# Reading a Minibinder Interface on an FCD Domain, Mutation by Mutation

An arginine borders a run of leucines and valines on this target, setting a positive charge beside a greasy surface. A binder here has two kinds of chemistry to satisfy at once. The target is an FCD domain-containing protein from Microbacterium; such domains are best known as the ligand-sensing part of bacterial transcription regulators. The binder is a three-helix minibinder of 90 residues. The structures and the binding outcomes below are all computed, not measured, and any of them could be wrong.

Target sequence: MLELTELRRVLEPHAAALAAARIDDETVEALDRVLDEIEATTDFEAQSRLDHEFHMAISGVAGNEALTSLIDVLRSRSRAYRISDPEDAAELKVHSDAGHRAILRGLAAADPVAASAAASAHVAYTEYWVRRYSGLED

Starting binder sequence: SDDDDLNEYLESRMVRLMIELIQKIFEMMDNGASEEELMEVKEEYYEELIEILDELDSENFEFWRKLIKLFMAFIKDLIREYQEERERQQ

This is the structural model for those sequences.
């Protein structure tokens, strides 16, 4: 499971870079509204659905259907972990929301390098929490 | 069990091969490799991935089969995009 996240760390930044080269202002505005909703919600299911929508929209702009399908499969296998500790949940959300904004800034600037770097950092941070809460039972 | 340990090893091996192939394809492209050379490397990795998949005795077999198929399609699209760019520069 954690090894599938390593594959995401290669593929998702690539999708973000492609998207930055192709995205239009209308789509940037739509993504901005999705992020506003993510930031405003505390409902786990709504946040998970909106998070998926945000990342799939970026992949869709990239224009490589095989890449989009691959990322979709990888993301559906990487289950979102519900964090029971309120302080940990709040910390994850703050950094996750900031990560989303960093990606959107790279996209809005049409800067493939910035978008890729932000996506890489975002995936790495979520991997930290997945590892912390997945149970290292081996 | 020993079967669970083997399956985890095989699954990890497939992910490492996928990452290795991506890195090798980009390195080869940076060095000006031909489409033919890139396709040969892709096929070598595909054959190894399928050999590992055939050893997998896991309820996750169909997931890995689908993932390999999508991954190979992605690599193929990367190579085609690279070749198209090279042709535009001629």
């Amino acid at each position: 499971m954690l090894e599938l996240t390593e594959l995401r760390r290669v593929l998702e930044p690539h999708a973000a870079a492609l998207a930055a080269a192709r995205i239009d202002d209308e789509t940037v505005e739509a993504l901005d509204r999705v992020l506003d909703e993510i930031e405003a919600t505390t409902d786990f299911e709504a946040q998970s659905r909106l998070d998926h929508e945000f990342h799939m929209a970026i992949s869709g702009v990239a224009g490589n259907e095989a890449l989009t399908s691959l990322i979709d499969v990888l993301r559906s296998r990487s289950r979102a972990y519900r964090i029971s500790d309120p302080e940990d949940a709040a910390e994850l959300k703050v950094h996750s929301d900031a990560g989303h904004r960093a990606i959107l800034r790279g996209l809005a600037a049409a800067d493939p390098v910035a978008a890729s770097a932000a996506a890489s950092a975002h995936v790495a941070y979520t991997e930290y929490w997945v590892r912390r809460y997945s149970g290292l039972e081996d | 069990s020993d079967d669970d340990d083997l399956n985890e090893y095989l699954e990890s091996r497939m992910v490492r091969l996928m990452i290795e192939l991506i890195q090798k394809i980009f390195e080869m492209m940076d060095n000006g490799a031909s489409e033919e050379e890139l396709m040969e490397v892709k096929e070598e990795y595909y054959e190894e991935l399928i050999e590992i998949l055939d050893e997998l005795d896991s309820e996750n077999f169909e997931f890995w089969r689908k993932l390999i198929k999508l991954f190979m399609a992605f690599i193929k699209d990367l190579i085609r995009e690279y070749q198209e760019e090279r042709e535009r520069q001629q």

The arginine is target Arg77. In the starting model, binder Asn60, in a loop, hydrogen-bonds to it, and binder Phe63 packs against it as well as target Leu4 and Val73. The binder's first helix lays Val15, Met18, Ile19 and Ile22 along target Glu3, Glu6, Leu7 and Val10. Its third helix brings Leu67, Leu70, Phe71 and Phe74 to the patch around target Leu67, Leu70, Val73 and Leu74.

Each design below is compared with the parent sequence, meaning the best design so far.

## Leu70Ile/Phe71Tyr/Phe74Arg

Problem: These mutations all fall on the binder's third helix. Does Leu70Ile/Phe71Tyr/Phe74Arg render the binder less effective at binding the target?

Solution: Yes, less effective, by prediction, so the parent sequence stays. In the parent, Leu70 and Phe71 pack on target Leu70, and Phe74 reaches target Leu11, His14, Leu67 and Leu70. The new model settles on no trustworthy arrangement, so the replacement contacts can't be read. Arginine's charge probably suits that greasy pocket poorly, though the three mutations are not separated.

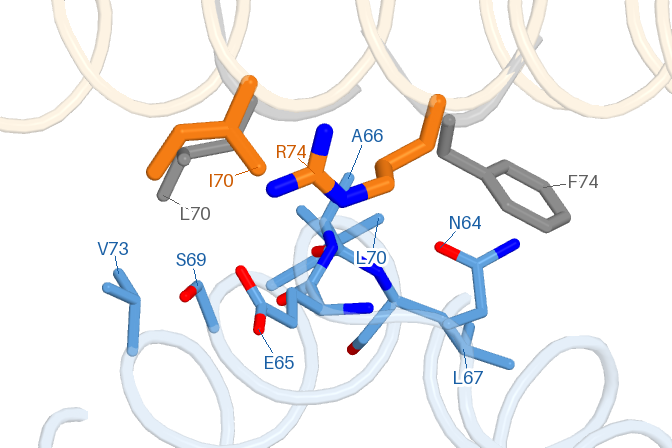
Close-up of Phe74Arg and Leu70Ile laid onto the earlier pose, with the old side chains gray, the new ones orange and target residues including Leu67, Leu70 and Val73 blue. Only one of the repeated predictions is pictured each time, with dashes for its possible hydrogen bonds; only those that persist from model to model count as bonds in the text.

## Ser12Arg/Lys66Glu

Problem: Ser12 is on the first helix, near target Glu3; Lys66 is on the third, near target Val73. Should Ser12Arg/Lys66Glu go into the affinity-maturation round?

Solution: Optional; predicted binding seems unaffected, and the parent sequence is kept. Arg12 now packs on target Glu3, where serine made only slight contact, while Glu66 loses its loose touch on target Val73. Arginine's opposite charge plausibly suits Glu3, but the pair together brings no predicted gain.

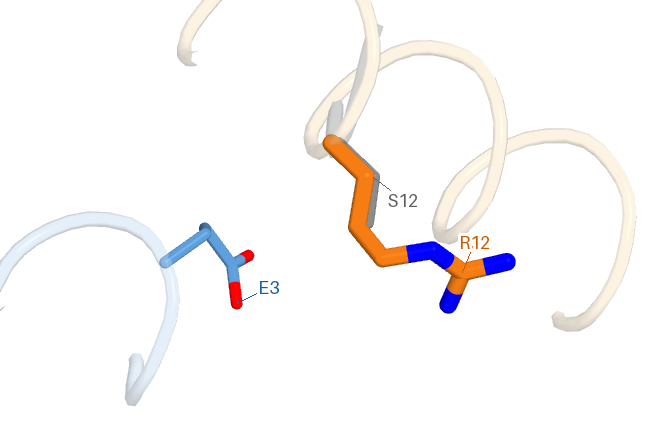
Close-up of Ser12Arg beside target Glu3.

## Val15Leu/Leu67Lys

Problem: I am working through a panel of designs and would appreciate your view: does Val15Leu/Leu67Lys make the binder stick better to the target?

Solution: No, it is predicted to make binding worse, and the parent sequence stands. Val15, on the first helix, packs on target Glu3; Leu67, on the third, packs on target Leu70 and Leu74. With both changed, the modelled pose is too uncertain to interpret. A charged lysine facing two leucines is a likely problem, but leucine at position 15 can't be cleared.

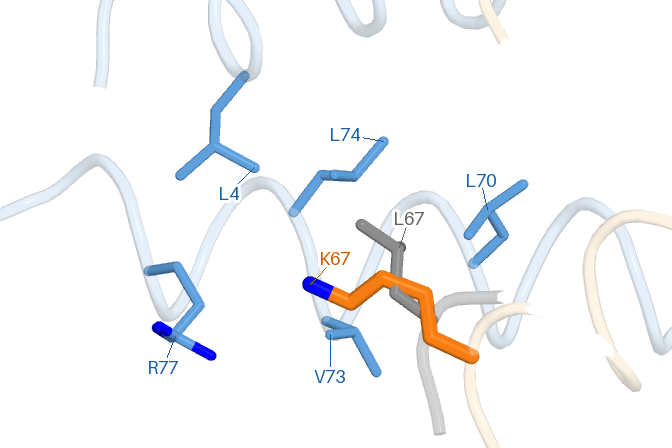
Close-up of Leu67Lys near target Leu70, Val73 and Leu74.

## Ser12Arg/Phe26Met/Asn60Asp/Phe74Met

Problem: The mutations touch the first helix twice, a loop and the third helix. Does Ser12Arg/Phe26Met/Asn60Asp/Phe74Met render the binder less effective at binding the target?

Solution: No, more effective, according to the prediction, and this design becomes the parent sequence. Arg12 packs on target Glu3 and forms a salt bridge with it. Asp60 replaces a hydrogen bond to target Arg77 with a salt bridge. Met74 packs on target Ala66 and Leu67, giving up Leu11, His14 and Leu70, and Met26 stays loosely near His14. The two new charge pairs may help, but the four mutations arrive together.

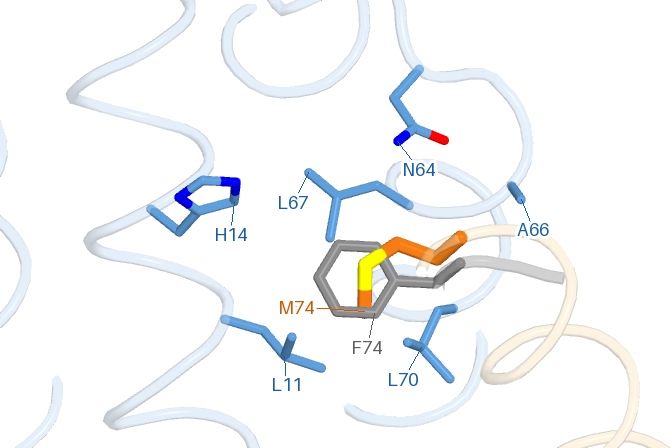
Close-up of Phe74Met among target residues including Leu11, His14, Ala66 and Leu67.

## Ala73Gln/Glu87Lys

Problem: Both positions are on the third helix, with 87 close to the chain's end. Should Ala73Gln/Glu87Lys go into the affinity-maturation round?

Solution: Yes; it seems to boost binding in the prediction, and it is carried forward as the parent sequence. Gln73 packs on target Ala66, which alanine only brushed. Residue 87 has no steady target contact before or after. The longer glutamine side chain is the likelier contributor at the interface, though Glu87Lys is not tested apart from it.

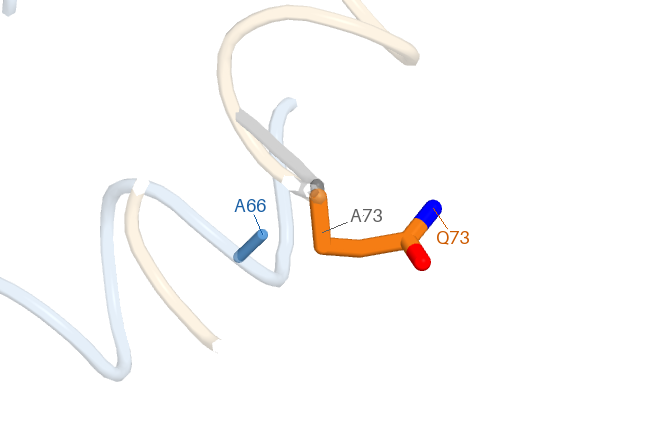
Close-up of Ala73Gln beside target Ala66.

## Arg12Lys/Phe63Val/Asp77Trp

Problem: I have this one on the bench list and would value your opinion: does Arg12Lys/Phe63Val/Asp77Trp make the binder stick better to the target?

Solution: No, binding is predicted to get worse, so the parent sequence is unchanged. Lys12 still packs on target Glu3 but loses the salt bridge. Val63 keeps target Arg77 and drops Leu4 and Val73. Trp77 gains packing on target Leu18 and Asn64, while Gln73 loses Ala66. Valine is probably too small to fill phenylalanine's place, though the other changes may share the blame.

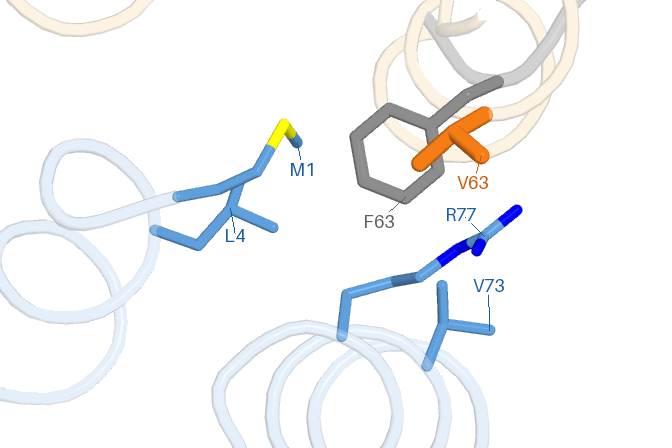
Close-up of Phe63Val near target Met1, Leu4, Val73 and Arg77.

## Ile75Val/Leu78Met

Problem: Here are two modest swaps of one greasy side chain for another, both on the third helix. Does Ile75Val/Leu78Met render the binder less effective at binding the target?

Solution: No, more effective, as modelled, and the design becomes the parent sequence. The contacts don't explain why. Residue 75 has no steady target contact in either version, and residue 78 stays loosely near target His14 and Asn64 as leucine or methionine.

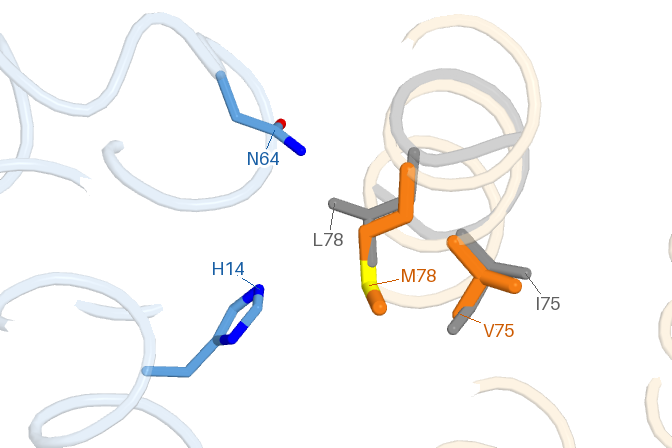
Close-up of Leu78Met and Ile75Val, with target His14 and Asn64.

## Arg12Tyr/Ile19Tyr/Lys66Tyr/Phe71Leu

Problem: Three tyrosines enter, and one aromatic residue leaves. Should Arg12Tyr/Ile19Tyr/Lys66Tyr/Phe71Leu go into the affinity-maturation round?

Solution: No; it seems to undermine binding badly in the prediction, and the parent sequence stays. Ile19 packs on target Glu6, Leu7 and Val10, but Tyr19 holds only Val10. Tyr12 still packs on target Glu3, Tyr66 gains Val73, and Leu71 loosens its hold on Leu70. The bulkier tyrosine may fit poorly at position 19, but four mutations share this large drop.

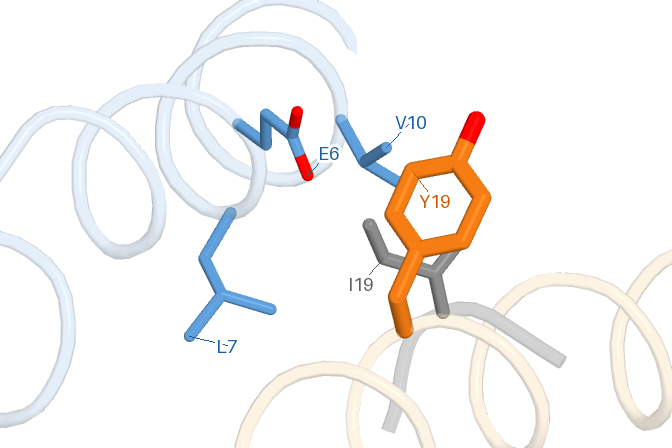
Close-up of Ile19Tyr near target Glu6, Leu7 and Val10.

## Ile22Val/Glu62Asp/Lys66Glu

Problem: Could you weigh in on another from the panel: does Ile22Val/Glu62Asp/Lys66Glu make the binder stick better to the target?

Solution: Yes, it improves binding in the prediction and becomes the parent sequence. Val22, on the first helix, keeps target Val10 but gives up Leu11. Residue 62 has no steady target contact either way, and Glu66 loses a faint touch on Val73. Binder Leu70 gains packing on target Ala66. These small shifts don't clearly account for the gain.

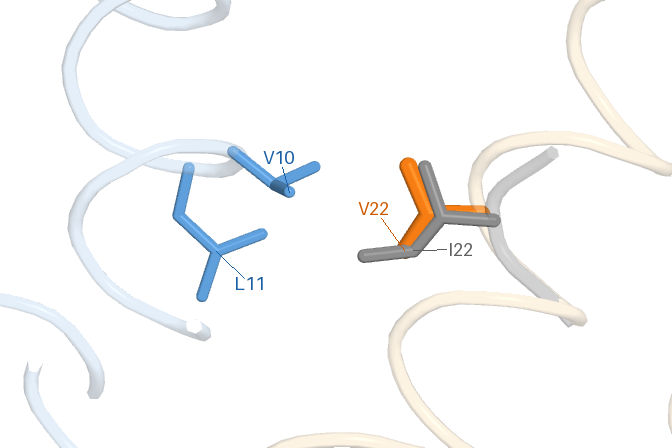
Close-up of Ile22Val near target Val10 and Leu11.

## Glu40Ala/Phe71Thr

Problem: Glu40 is on the second helix, away from the target; Phe71 is on the third, against it. Does Glu40Ala/Phe71Thr render the binder less effective at binding the target?

Solution: Yes, less effective, the model predicts, and the parent sequence is retained. Thr71 only grazes target Leu70, where phenylalanine packed. Binder Leu70 loses target Ala66, while Met74 gains Leu11. Residue 40 contacts nothing on the target in either form. The weaker contact at 71 is one possible cause, but the pair leaves it unproven.

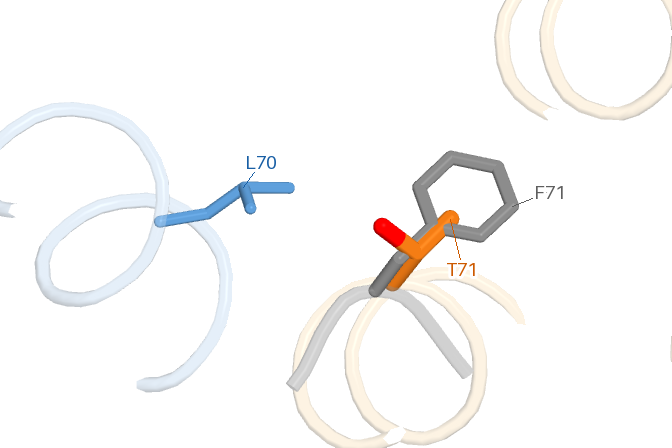
Close-up of Phe71Thr beside target Leu70.

## Met18Ile/Glu40Ala/Tyr46Arg

Problem: One mutation is at the interface on the first helix, and two are on the second helix, off the target. Should Met18Ile/Glu40Ala/Tyr46Arg go into the affinity-maturation round?

Solution: No; predicted binding suffers heavily, and the parent sequence holds. Met18 packs on target Leu7, while residues 40 and 46 have no steady target contact in the parent. The new complex isn't modelled with enough confidence to show what replaces them. The contacts can't say which mutation does the damage.

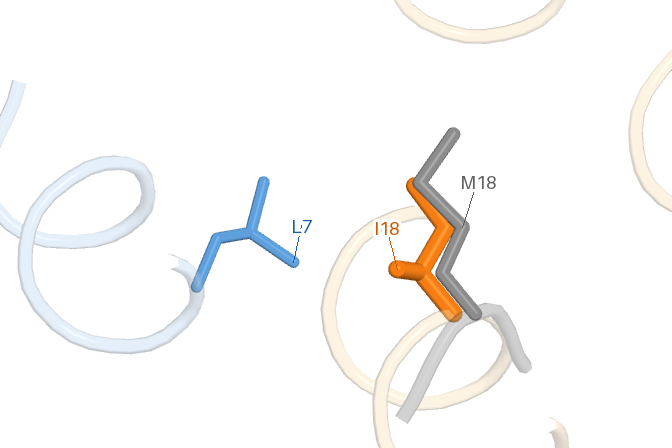
Close-up of Met18Ile beside target Leu7.

## Leu70Arg/Phe71Asp

Problem: Your judgment would help on this pair: does Leu70Arg/Phe71Asp make the binder stick better to the target?

Solution: No, it makes binding much worse in the prediction, leaving the parent sequence in place. Binder Leu70 packs on target Ala66, Ser69 and Leu70, and Phe71 also packs on Leu70. Once both are charged, no reliable pose emerges. Charges probably pay too high a price for leaving water at this greasy surface, though the pair doesn't show which costs more.

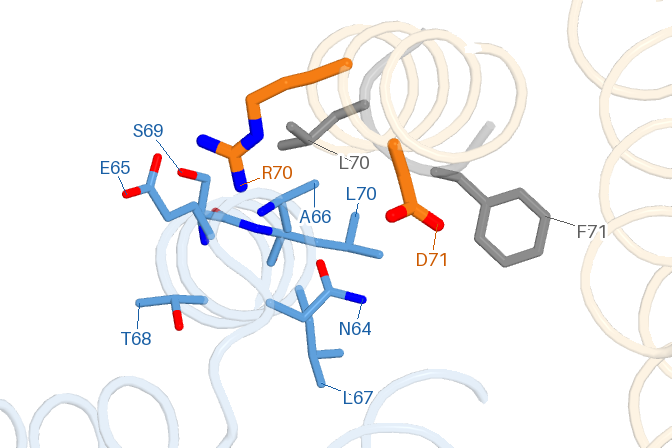
Close-up of Leu70Arg and Phe71Asp laid onto the earlier pose, near target residues including Ala66, Ser69 and Leu70.

## Phe71Asn/Met78Val

Problem: Both mutations shorten a side chain on the third helix. Does Phe71Asn/Met78Val render the binder less effective at binding the target?

Solution: Yes, far less effective, by the model's estimate, and the parent sequence remains. Phe71 packs on target Leu70, and Met78 sits loosely by target His14 and Asn64. The new pose is too doubtful to give contacts. Polar asparagine is a plausible weak point against Leu70, but valine at 78 could contribute.

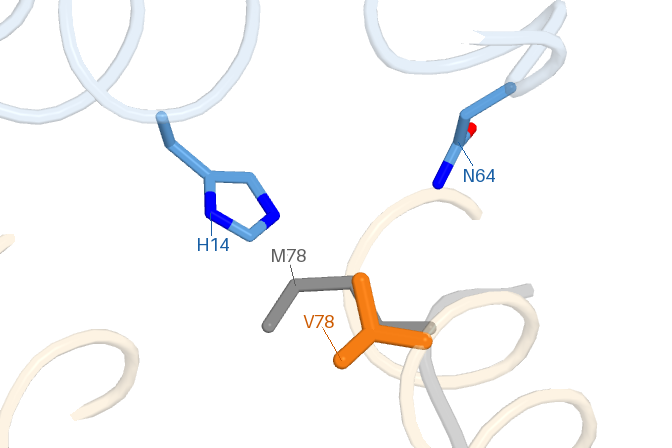
Close-up of Met78Val near target His14 and Asn64.

## Phe63His/Leu67Gly/Leu70Ala/Met74Ser

Problem: Four greasy side chains along one face of the third helix shrink or turn polar. Should Phe63His/Leu67Gly/Leu70Ala/Met74Ser go into the affinity-maturation round?

Solution: No; it is predicted to undermine binding severely, and the parent sequence stays. Together these residues cover target Leu4, Ala66, Leu67, Ser69, Leu70, Val73 and Arg77, and Met74's backbone hydrogen-bonds to Asn64. The changed design has no dependable modelled pose. Losing so much greasy surface at once is the likely reason, without singling out one position.

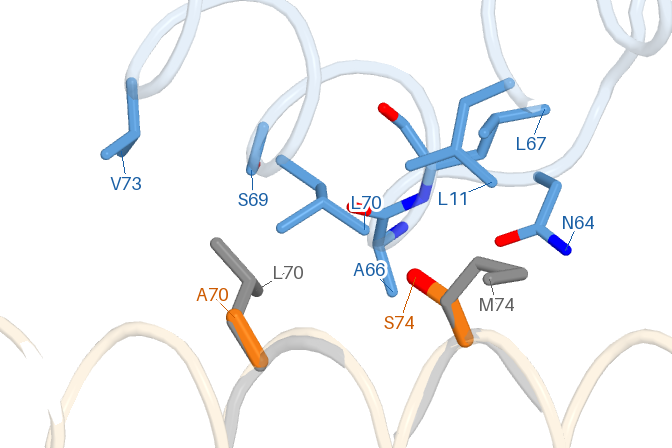
Close-up of Met74Ser and Leu70Ala laid onto the earlier pose, near target residues including Leu11, Ala66, Leu67 and Leu70.

## Gln23Leu/Trp64Tyr/Phe71Thr

Problem: What would you make of this one: does Gln23Leu/Trp64Tyr/Phe71Thr make the binder stick better to the target?

Solution: Yes, it improves binding in the prediction, and it becomes the parent sequence. Leu23, on the first helix, packs on target Val10, where glutamine had no steady contact. Tyr64 gives up Leu4 and sits loosely by Met1 and Arg77, and Thr71 only skims Leu70. Elsewhere, Arg12 gains Met1, Val15 gains Leu4 and Arg16 gains Glu3, while Met18 loses Leu7. The added greasy contact at 23 may help, but the whole interface shifts.

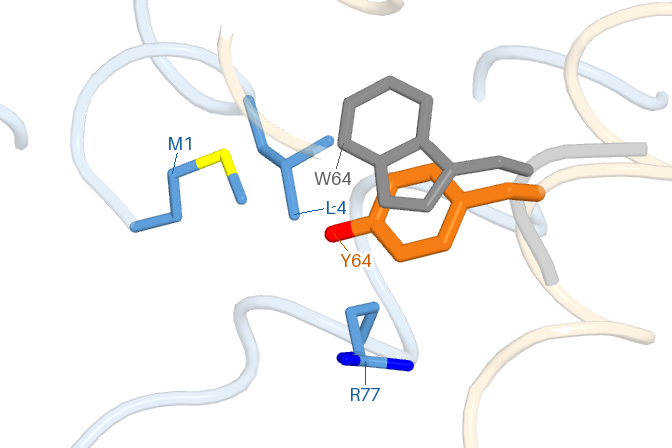
Close-up of Trp64Tyr near target Met1, Leu4 and Arg77.

## Val15Ala/Asp60Ala/Leu67Phe

Problem: Two side chains shrink and one grows. Does Val15Ala/Asp60Ala/Leu67Phe render the binder less effective at binding the target?

Solution: Yes, far less effective, as predicted, so the parent sequence is kept. Ala60 loses the salt bridge to target Arg77, and Ala15 loses Leu7 while keeping Glu3 and Leu4. Phe67 touches more of the target than leucine did, adding Leu4, Leu7 and Val73. The lost charge pair is a reasonable suspect, but not an isolated one.

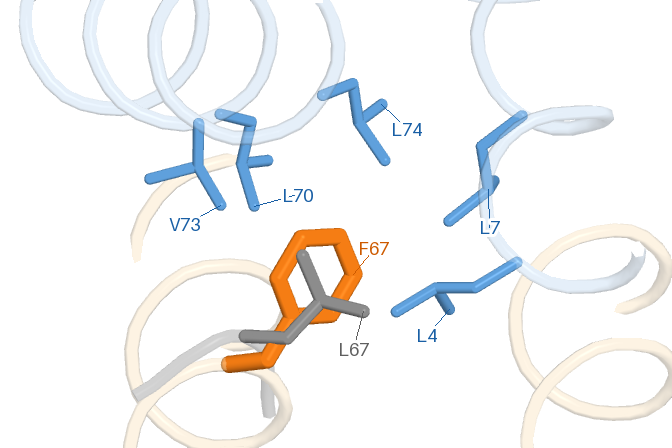
Close-up of Leu67Phe among target Leu4, Leu7, Leu70, Val73 and Leu74.

## Glu8Ala/Leu10Ile/Arg88Ala

Problem: These positions lie near the two ends of the chain, without steady target contact. Should Glu8Ala/Leu10Ile/Arg88Ala go into the affinity-maturation round?

Solution: Optional; binding seems unaffected in the prediction, and the parent sequence is not replaced. The mutated residues still have no steady target contact. Nearby, Glu11 gains packing on target Met1 while Arg12 loses its salt bridge with Glu3. Changes this far from the interface would be expected to matter little.

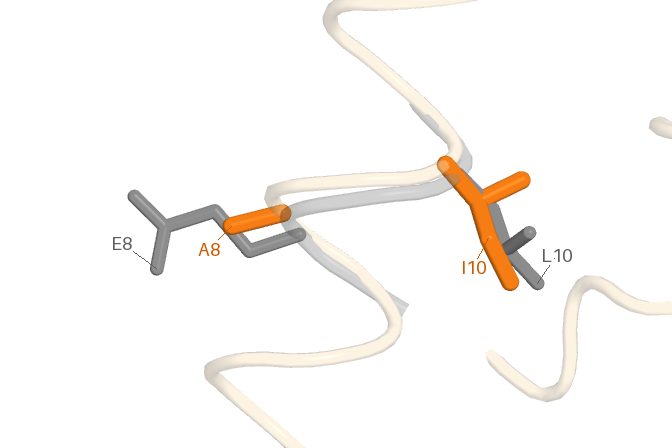
Close-up of Glu8Ala and Leu10Ile, with no target residue near enough to be drawn.

## Met26Arg/Glu55Lys/Asp77Gly

Problem: One more where a second opinion is welcome: does Met26Arg/Glu55Lys/Asp77Gly make the binder stick better to the target?

Solution: No, predicted binding stays roughly where it was, and so does the parent sequence. Met26 packs on target His14; Arg26 only comes near Val10. Gly77 keeps a light touch on Asn64 but leaves Ala66, and residue 55 has no steady target contact. Met74 also loses Leu11. Met26's packing may therefore count for little, unless another mutation offsets its loss.

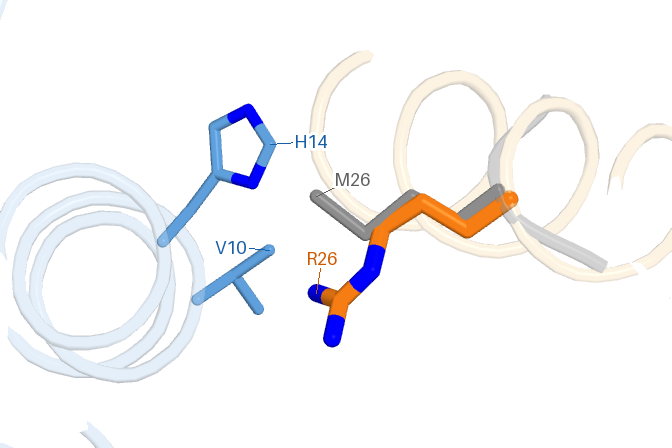
Close-up of Met26Arg near target Val10 and His14.

## Glu11Leu/Ile19Asn/Asp77Glu/Glu81Leu

Problem: The first and third helices each take two mutations. Does Glu11Leu/Ile19Asn/Asp77Glu/Glu81Leu render the binder less effective at binding the target?

Solution: Yes, far less effective, in the prediction, and the parent sequence remains. Asn19 loses target Glu6, keeps Leu7 and gains Val10. Arg12 loses Met1 and both its packing and its salt bridge with Glu3. Glu77 packs on Asn64, and Leu11 and Leu81 make only faint contacts. Polar asparagine probably suits the greasy stretch less well than isoleucine, but four mutations are in play.

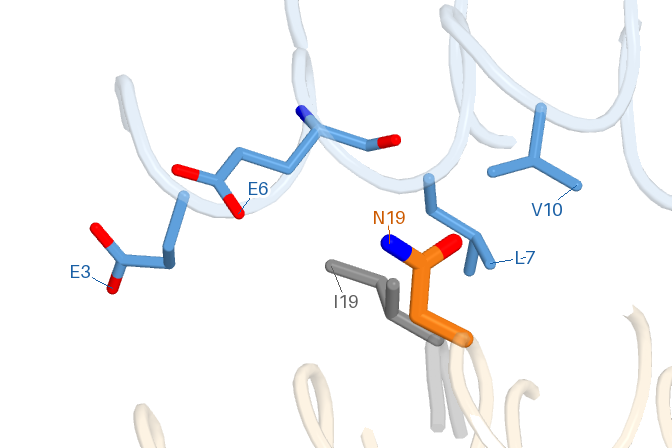
Close-up of Ile19Asn near target Glu3, Glu6, Leu7 and Val10.

## The best design and what this target wants

The best design is the one that brought in Gln23Leu/Trp64Tyr/Phe71Thr, on top of the mutations carried forward before it. It is predicted to bind far better than the starting binder.

Final binder sequence: SDDDDLNEYLERRMVRLMIELVLKIMEMMDNGASEEELMEVKEEYYEELIEILDELDSEDFDFYRELIKLTMQMVKDMIREYQEERKRQQ

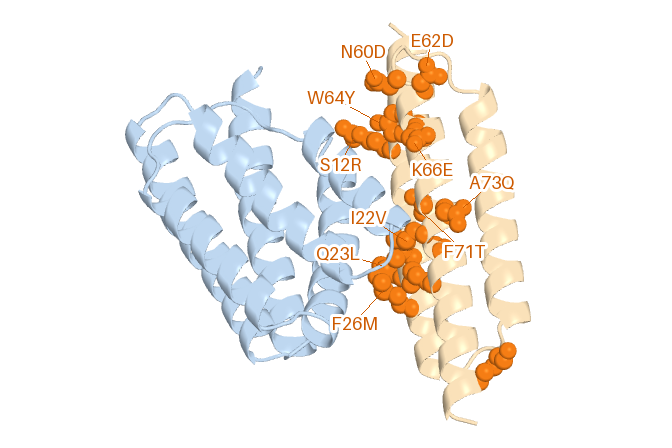
The whole final complex, with the target pale blue, the binder pale orange and the side chains that differ from the start shown as orange spheres.

The predictions favor a greasy core framed by charge pairs. On the third helix, binder positions 63, 67 and 70 carry much of the core, facing target Leu4, Leu70, Val73 and Leu74. Phenylalanine at 63 and leucine at 67 and 70 outlast every replacement tried, although each was tried in company. Position 74 appears to want a greasy side chain too: methionine arrives with a gain, while arginine and serine appear in designs that lose.

On the first helix, valine at 15 and isoleucine at 19 are the safest choices, facing target Glu3, Glu6 and Leu7. Valine at 22 and leucine at 23 both meet target Val10 in designs that improve.

At the edges, charge should be matched. Arginine at 12 can pair with target Glu3, and aspartate at 60 with target Arg77. Both entered with a predicted gain, though never alone.

Some positions stay open. Threonine at 71 appears in one design that loses and one that wins, so its effect depends on its company or is small. Charged or polar groups facing the leucine patch are best avoided. More contact is no guarantee either: phenylalanine at 67 touches more of the target, yet its design is predicted to bind far worse.